The target is divalent cation tolerance protein.

Target sequence: MFSICYVTTPTMIVASTLSKILVQNRRVAACVNIVPSVTSVYEWEGELKEDTECLMIIKTQTSRVKDIIELVKANHPYDCPEIISMPMGEGYVPYLDWISQKTGSRIG

Starting binder sequence: GSGSSNSRSRSHHGSAEEQIEAMLKFLMKLMKQLAEALEDGEEDEEDLEELMEALAEFMRELAEYLAR

Modelled complex:
């Protein structure tokens, strides 16, 4: 089964570097799309916040999501980073097979 | 005046100072992971090289950001 993870980062440079680690170094993600500018709107301690961030859209196997959470948590500059996942529905089978090939070998 | 003395800055994520602080925290965490991987020997040579290259590229990009 396949999943999409969303992770926000404060800058494009952090997003890009973290993506290379996830895809090339750790091979826990097949592909990361980086949206260079999103506006995050939320309340924090009674105040309405409006932040500009980058959004990483991470495509992987569901079995690798826990590894992604641990790696992002270990590397992210924030104490409580935004890390969420959702199950992927139907997809183009050759692309889904490619995701499996890129993330199917877990070290250890 | 609030009941909490925990003074949190009223800054948005987009401020240059906050972005620099976040990038420096990221750099420190990467360096820690690289140091642990080298000491423990749990990563193979290719994985270590890739992590070192990512760190070097990040530092180069950070230096360019700071020069702006």

All structures and binding outcomes here come from computed predictions, not from measurements.

Which better describes the Phe26Tyr + Leu51Thr + Leu62Phe candidate: a stronger binder than the starting design, our baseline, or a weaker one? A far weaker one, by prediction. Phe26, in the binder's first helix, lies against target Val14, Thr17, Leu18 and Asn75. In the second helix, Leu51 meets target Ile21 and Leu62 grazes target Ile13. The candidate has no reliable docked structure. New hydroxyls may suit these largely nonpolar contacts poorly, but no single replacement can be blamed.

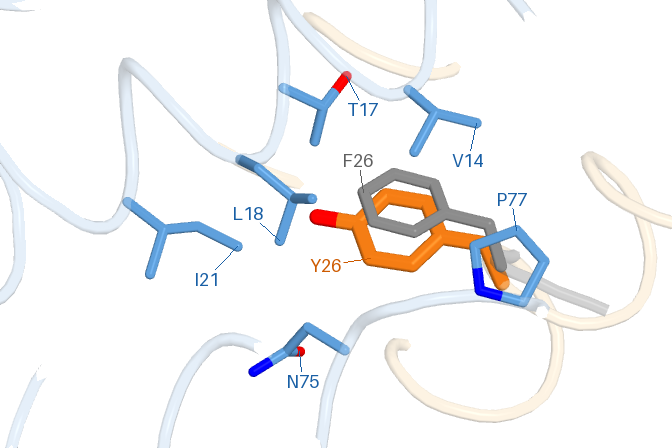
Phe26Tyr near target Val14, Thr17, Leu18 and Asn75, with the old side chain gray, the new one orange and target residues blue. Throughout, dashed lines are the polar contacts of just the one model drawn; the text follows the consensus of the predictions, so the two can differ.

Assume Arg10Tyr + Glu50Asp + Leu62Met were introduced. Is binding predicted to drop? Yes, it is, and the baseline stays. Binder Arg10, in a loop, has no lasting contact and Leu62 only a marginal one, whereas Glu50 rests on target Gln24 and Asn25. The shorter aspartate might not reach them, though the candidate's placement is too uncertain to tell.

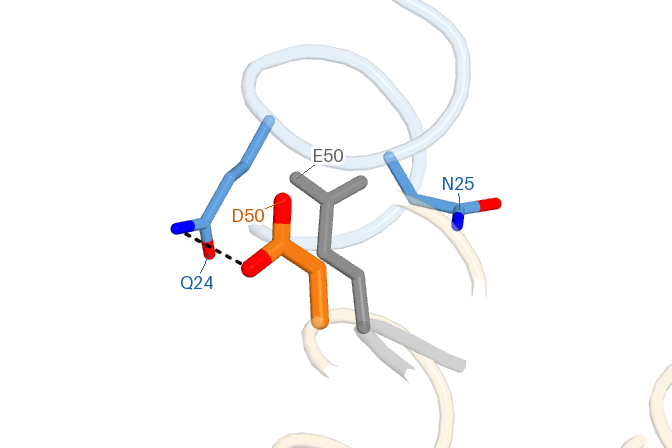
Glu50Asp beside target Gln24 and Asn25.

How does Glu61Ile look for binding? Very poor; predicted binding deteriorates sharply. Glu61, in the binder's second helix, leans on target Ile13, and with isoleucine the model finds no convincing fit. A nonpolar neighbor evidently does not guarantee that a nonpolar replacement helps. This position may favor glutamate's length and charge, but the contacts do not explain so large a loss.

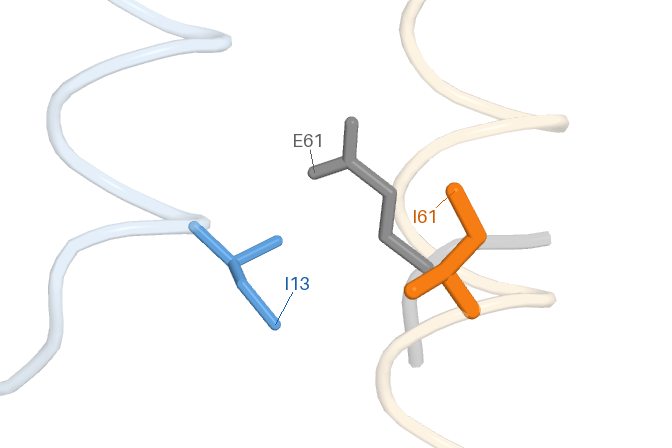
Glu61Ile beside target Ile13, with the candidate laid onto the baseline's pose.

Is Arg10Met + Phe26Ala expected to increase affinity for the target? No; a large decrease is expected, and no dependable complex emerges. Since binder Arg10 holds no regular contact, suspicion falls on position 26. Alanine's methyl group would probably leave a gap where the ring covers target Val14, Thr17 and Leu18.

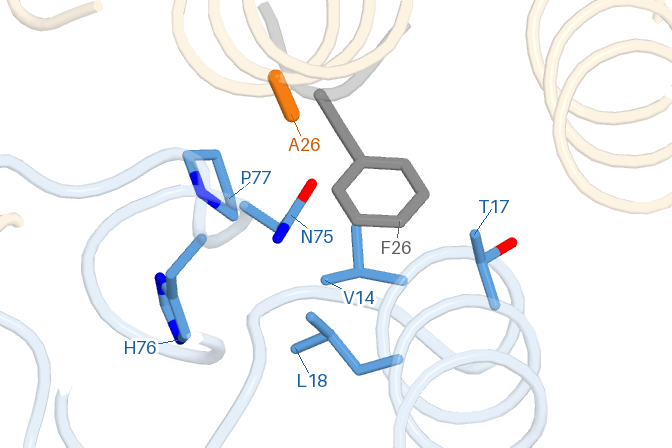
Phe26Ala facing target Val14, Thr17, Leu18 and Asn75.

Does His13Asp + Asp47Asn + Phe58Gln cost us anything in binding? Yes, a great deal is predicted to be lost. The binder's loop residue His13 hydrogen-bonds to target Asp51 and touches Glu53, so an aspartate could be repelled there. Binder Asp47 makes a backbone hydrogen bond to target Asn25, which asparagine could in principle keep. Binder Phe58 covers target Ile13, Val14 and Thr17, a surface that polar glutamine may suit less well. With the docking unresolved, these remain inferences.

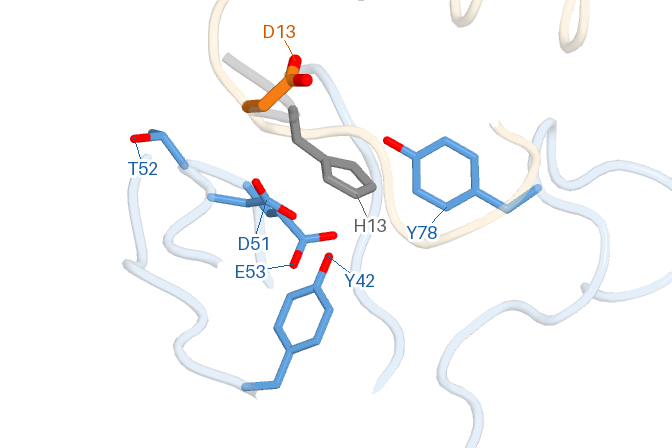
His13Asp near target Asp51 and Glu53, with the candidate laid onto the baseline's pose.

Is the Ser9Gly candidate a stronger binder than the baseline, or a weaker one? Neither; it is predicted to bind about equally. Neither serine nor glycine at this binder loop position stays in touch with the target, so removing the side chain seems to matter little. The replacement is not kept.

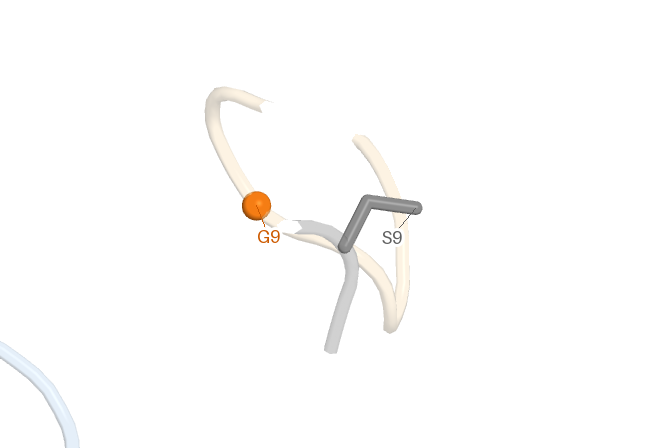
Ser9Gly, with the old binder laid onto the new pose and no target residue near enough to draw.

Suppose we make Arg8Leu + Glu43Asn. Is binding predicted to drop? No, it is predicted to stay roughly level. Both sites are in binder loops: Arg8 brushes target Trp44 and Glu45, and Glu43 brushes target Arg26. Neither new residue holds a contact, which suggests that these faint touches contribute little to this baseline. It remains unchanged.

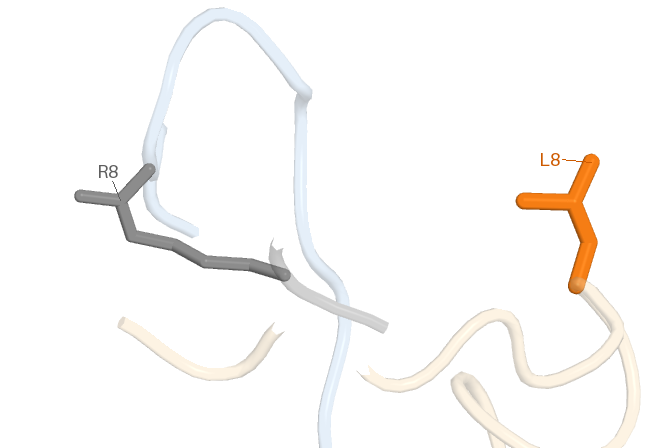
Arg8Leu, with the old binder laid onto the new pose and no target residue within drawing range.

How does Arg8Ile + Met23Leu look for binding? Poor; computed binding deteriorates, and the arrangement of the chains becomes doubtful. Met23, in the binder's first helix, sits against target Thr11 and Ile13. Because the previous candidate tolerates losing Arg8, Met23Leu is the likelier cause: branched leucine may not reproduce the reach of methionine's flexible chain.

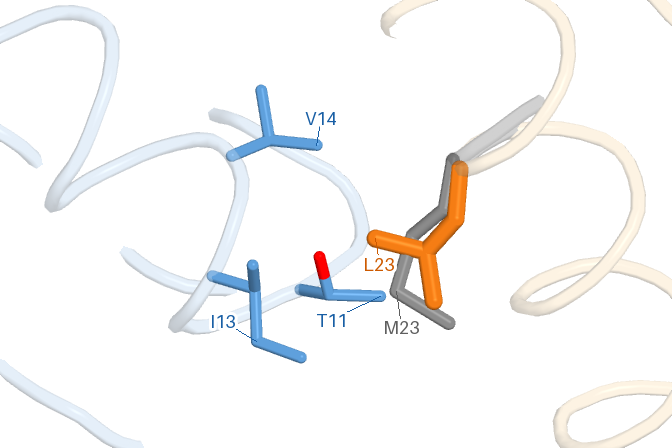
Met23Leu beside target Thr11, Ile13 and Val14.

Is Gln33Phe expected to increase the binder's affinity? No; on this baseline a large decrease is expected. Gln33, in the binder's first helix, touches target Asn75. The phenylalanine candidate cannot be placed with confidence. The bulkier ring may lack room as this binder sits, but no trustworthy new contacts show why it fares so badly.

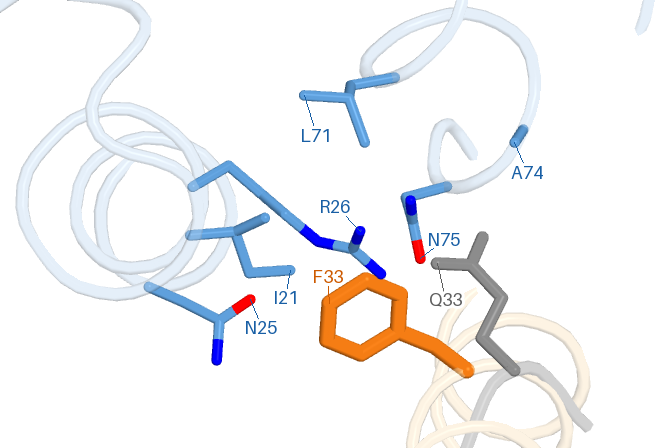
Gln33Phe among target Ile21, Arg26, Leu71 and Asn75.

Does Lys25Arg + Gln33Phe + Glu61Thr cost us any binding? Yes, the predicted loss is large, again without a settled complex. Binder Lys25 rests on target Pro77, and arginine preserves its charge. Gln33Phe already does badly alone on this baseline, while threonine at 61, next to target Ile13, is short and branched like the isoleucine tried there. Little can be concluded about the arginine.

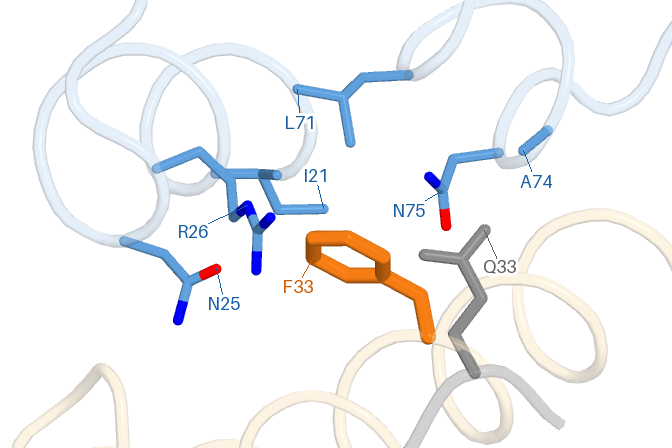
Gln33Phe with target Ile21, Asn25, Leu71 and Asn75 nearby.

Which better describes Lys25Pro + Phe26Met + Glu43Gln: stronger than the baseline, or weaker? Weaker, according to the model, which offers no secure binding position. Proline lacks the backbone NH that a helix needs, so it could distort the binder's first helix where Lys25 meets target Pro77. Methionine keeps neighboring position 26 nonpolar, and glutamine removes a loop charge that only skims target Arg26. Proline is the natural suspect, though the effects are not separated here.

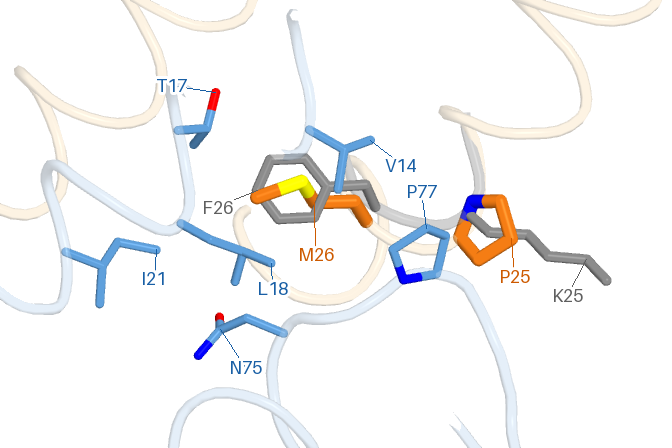
Phe26Met and Lys25Pro near target Val14, Thr17, Leu18 and Pro77.

Assume Ala22Gln + Phe58Asn + Glu61Met were introduced. Is binding predicted to drop? Yes, steeply. The binder's small Ala22 nestles against target Pro10 and Pro77, where glutamine may be crowded. Asparagine at 58 gives up the ring covering target Ile13, Val14 and Thr17, and methionine removes the charge at 61. Any of these could contribute, as no credible docking remains to inspect.

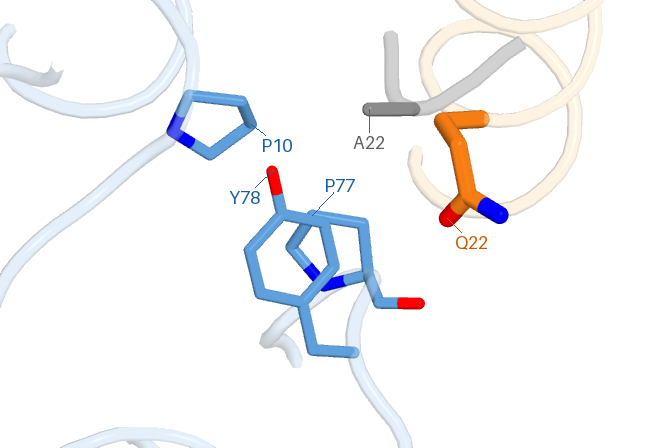
Ala22Gln near target Pro10, Pro77 and Tyr78, with the candidate laid onto the baseline's pose.

How does Phe26Thr + Lys29Ala + Glu61Asp look for binding? Poor; it is predicted to weaken, and the binding geometry is uncertain. All three replacements shorten a contacting side chain. Threonine offers less cover for target Val14 and Leu18, and aspartate less reach toward target Ile13. Binder Lys29 lies along target Asn75 and His76 and hydrogen-bonds to the His76 backbone, a link that alanine's side chain cannot supply. Their shares of the loss are unknown.

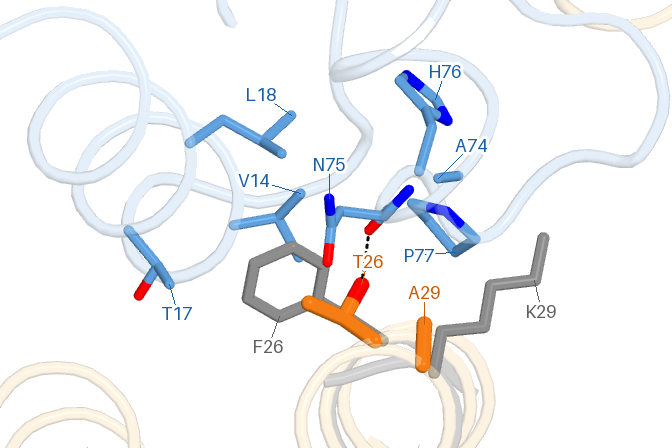
Phe26Thr and Lys29Ala near target Val14, Thr17, Leu18, Asn75 and His76.

Is Arg8Glu + Glu42Lys + Glu50His expected to increase affinity? Yes, an increase is expected, and this candidate becomes the baseline. Binder Glu8 and Lys42, both in loops, make no lasting contact. His50 keeps glutamate's contacts with target Gln24 and Asn25 and adds a hydrogen bond to the Gln24 backbone, plausibly because histidine can donate one where a carboxylate cannot. Binder Asp47 also gains a salt bridge to target Arg106, and binder Leu51 reaches target Asn25. His50 is the most visible explanation, but the gain belongs to all three replacements together.

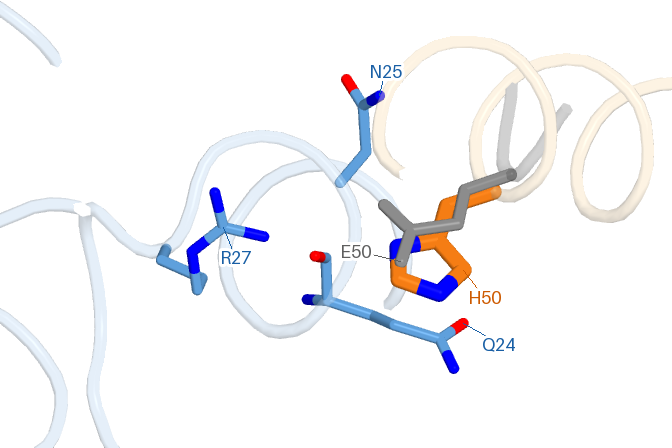
Glu50His beside target Gln24, Asn25 and Arg27.

Does Phe26Met cost us anything in binding? No, it gains predicted binding and joins the baseline. Methionine retains target Val14, Thr17 and Leu18 while releasing the ring's contacts with Asn75 and Pro77, and binder Leu30 now meets target Thr17. Binder His13 stops resting on target Asp51, binder Leu51 leaves target Ile21, and the bridge to target Arg106 disappears. Despite these losses, a long, flexible, nonpolar chain may fit this patch better than a rigid ring. Its earlier poor showing could reflect the accompanying proline or the different baseline.

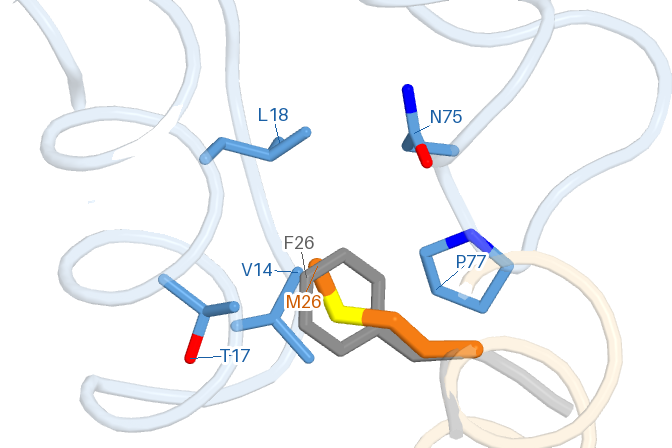
Phe26Met against target Val14, Thr17 and Leu18.

Is the His12Ala + Gln33Phe candidate a stronger binder than the baseline, or a weaker one? A stronger one, by prediction, and both replacements are carried forward. The binder's loop residue 12 loses only a faint touch on target Asp51. Where Gln33 met just target Asn75, Phe33 also lies against Ile21, Arg26 and Leu71, a partly nonpolar site suited to a ring. The binder shifts, bringing its Leu30 to target Asn75 and its Leu51 against target Ile21 and Asn25. Gln33Phe alone does very badly on the starting design, so its value appears to depend on context. The slimmer Met26 may allow the shift, although His12Ala and the other retained replacements could matter too.

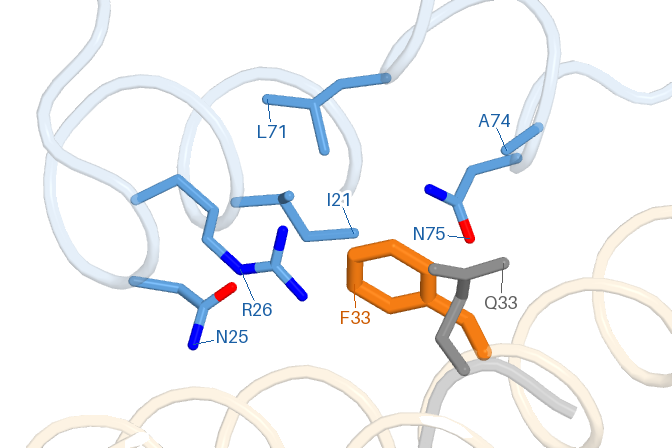
Gln33Phe surrounded by target Ile21, Arg26, Leu71 and Asn75.

Suppose we make Lys29Tyr. Is binding predicted to drop? Yes, sharply, so the baseline stays. Tyrosine still touches target Asn75 and His76 and adds Pro77, while binder His13 picks up target Thr52. However, lysine's hydrogen bond to the target's His76 backbone is gone, and binder Leu30 loses target Asn75. The added ring apparently cannot make up for that well-placed amine, which the alanine tried here also lacks.

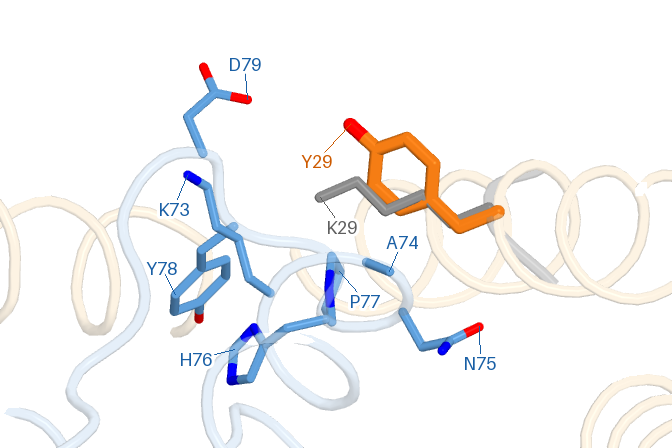
Lys29Tyr beside target Asn75, His76 and Pro77.

The best design overall carries Arg8Glu + His12Ala + Phe26Met + Gln33Phe + Glu42Lys + Glu50His. It is predicted to bind far better than the starting design, and its interface is modelled with confidence.

Final binder sequence: GSGSSNSESRSAHGSAEEQIEAMLKMLMKLMKFLAEALEDGKEDEEDLEHLMEALAEFMRELAEYLAR

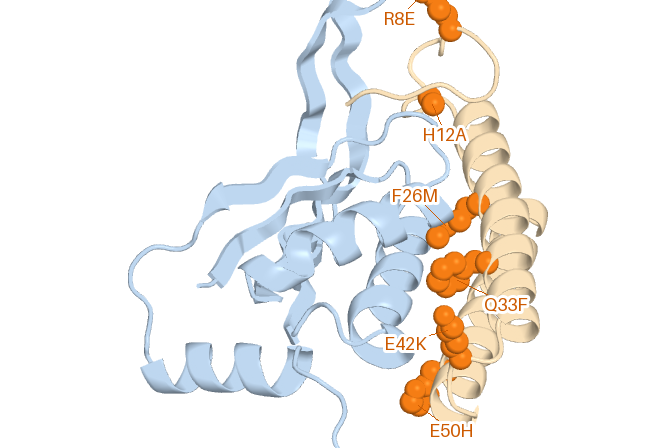
The whole final complex, with the target pale blue, the binder pale orange and side chains that differ from the start as orange spheres.

For this target, the predictions favor two binder helices that cover the target helix from Ile13 to Asn25 with nonpolar side chains. Flexible Met26 lies over target Val14, Thr17 and Leu18, reaching Pro77 too in the final model. Met23 and Phe58 flank target Ile13, with Leu30 on target Thr17 and Leu51 on target Ile21. Small Ala22 fits against target Pro10 and Pro77. An aromatic residue at binder position 33 suits target Ile21 and Leu71, but only with the other retained replacements in place, as far as these candidates show.

Around that core, the predictions favor Lys29 for its hydrogen bond to the target's His76 backbone, histidine at 50 beside target Gln24, and glutamate at 61 beside target Ile13. The final model also pairs binder Lys25, Glu43 and Asp47 with target Asp79, Arg26 and Arg27 respectively, though these salt bridges are not tested individually. Binder loop positions 8 and 9 appear to matter little.

The clearest things to avoid are tyrosine at binder position 29 and isoleucine at 61. On the weaker evidence of combined replacements, the predictions also disfavor small or hydroxyl-bearing residues at 26, polar residues at 58, a larger side chain at 22 and proline within the first helix.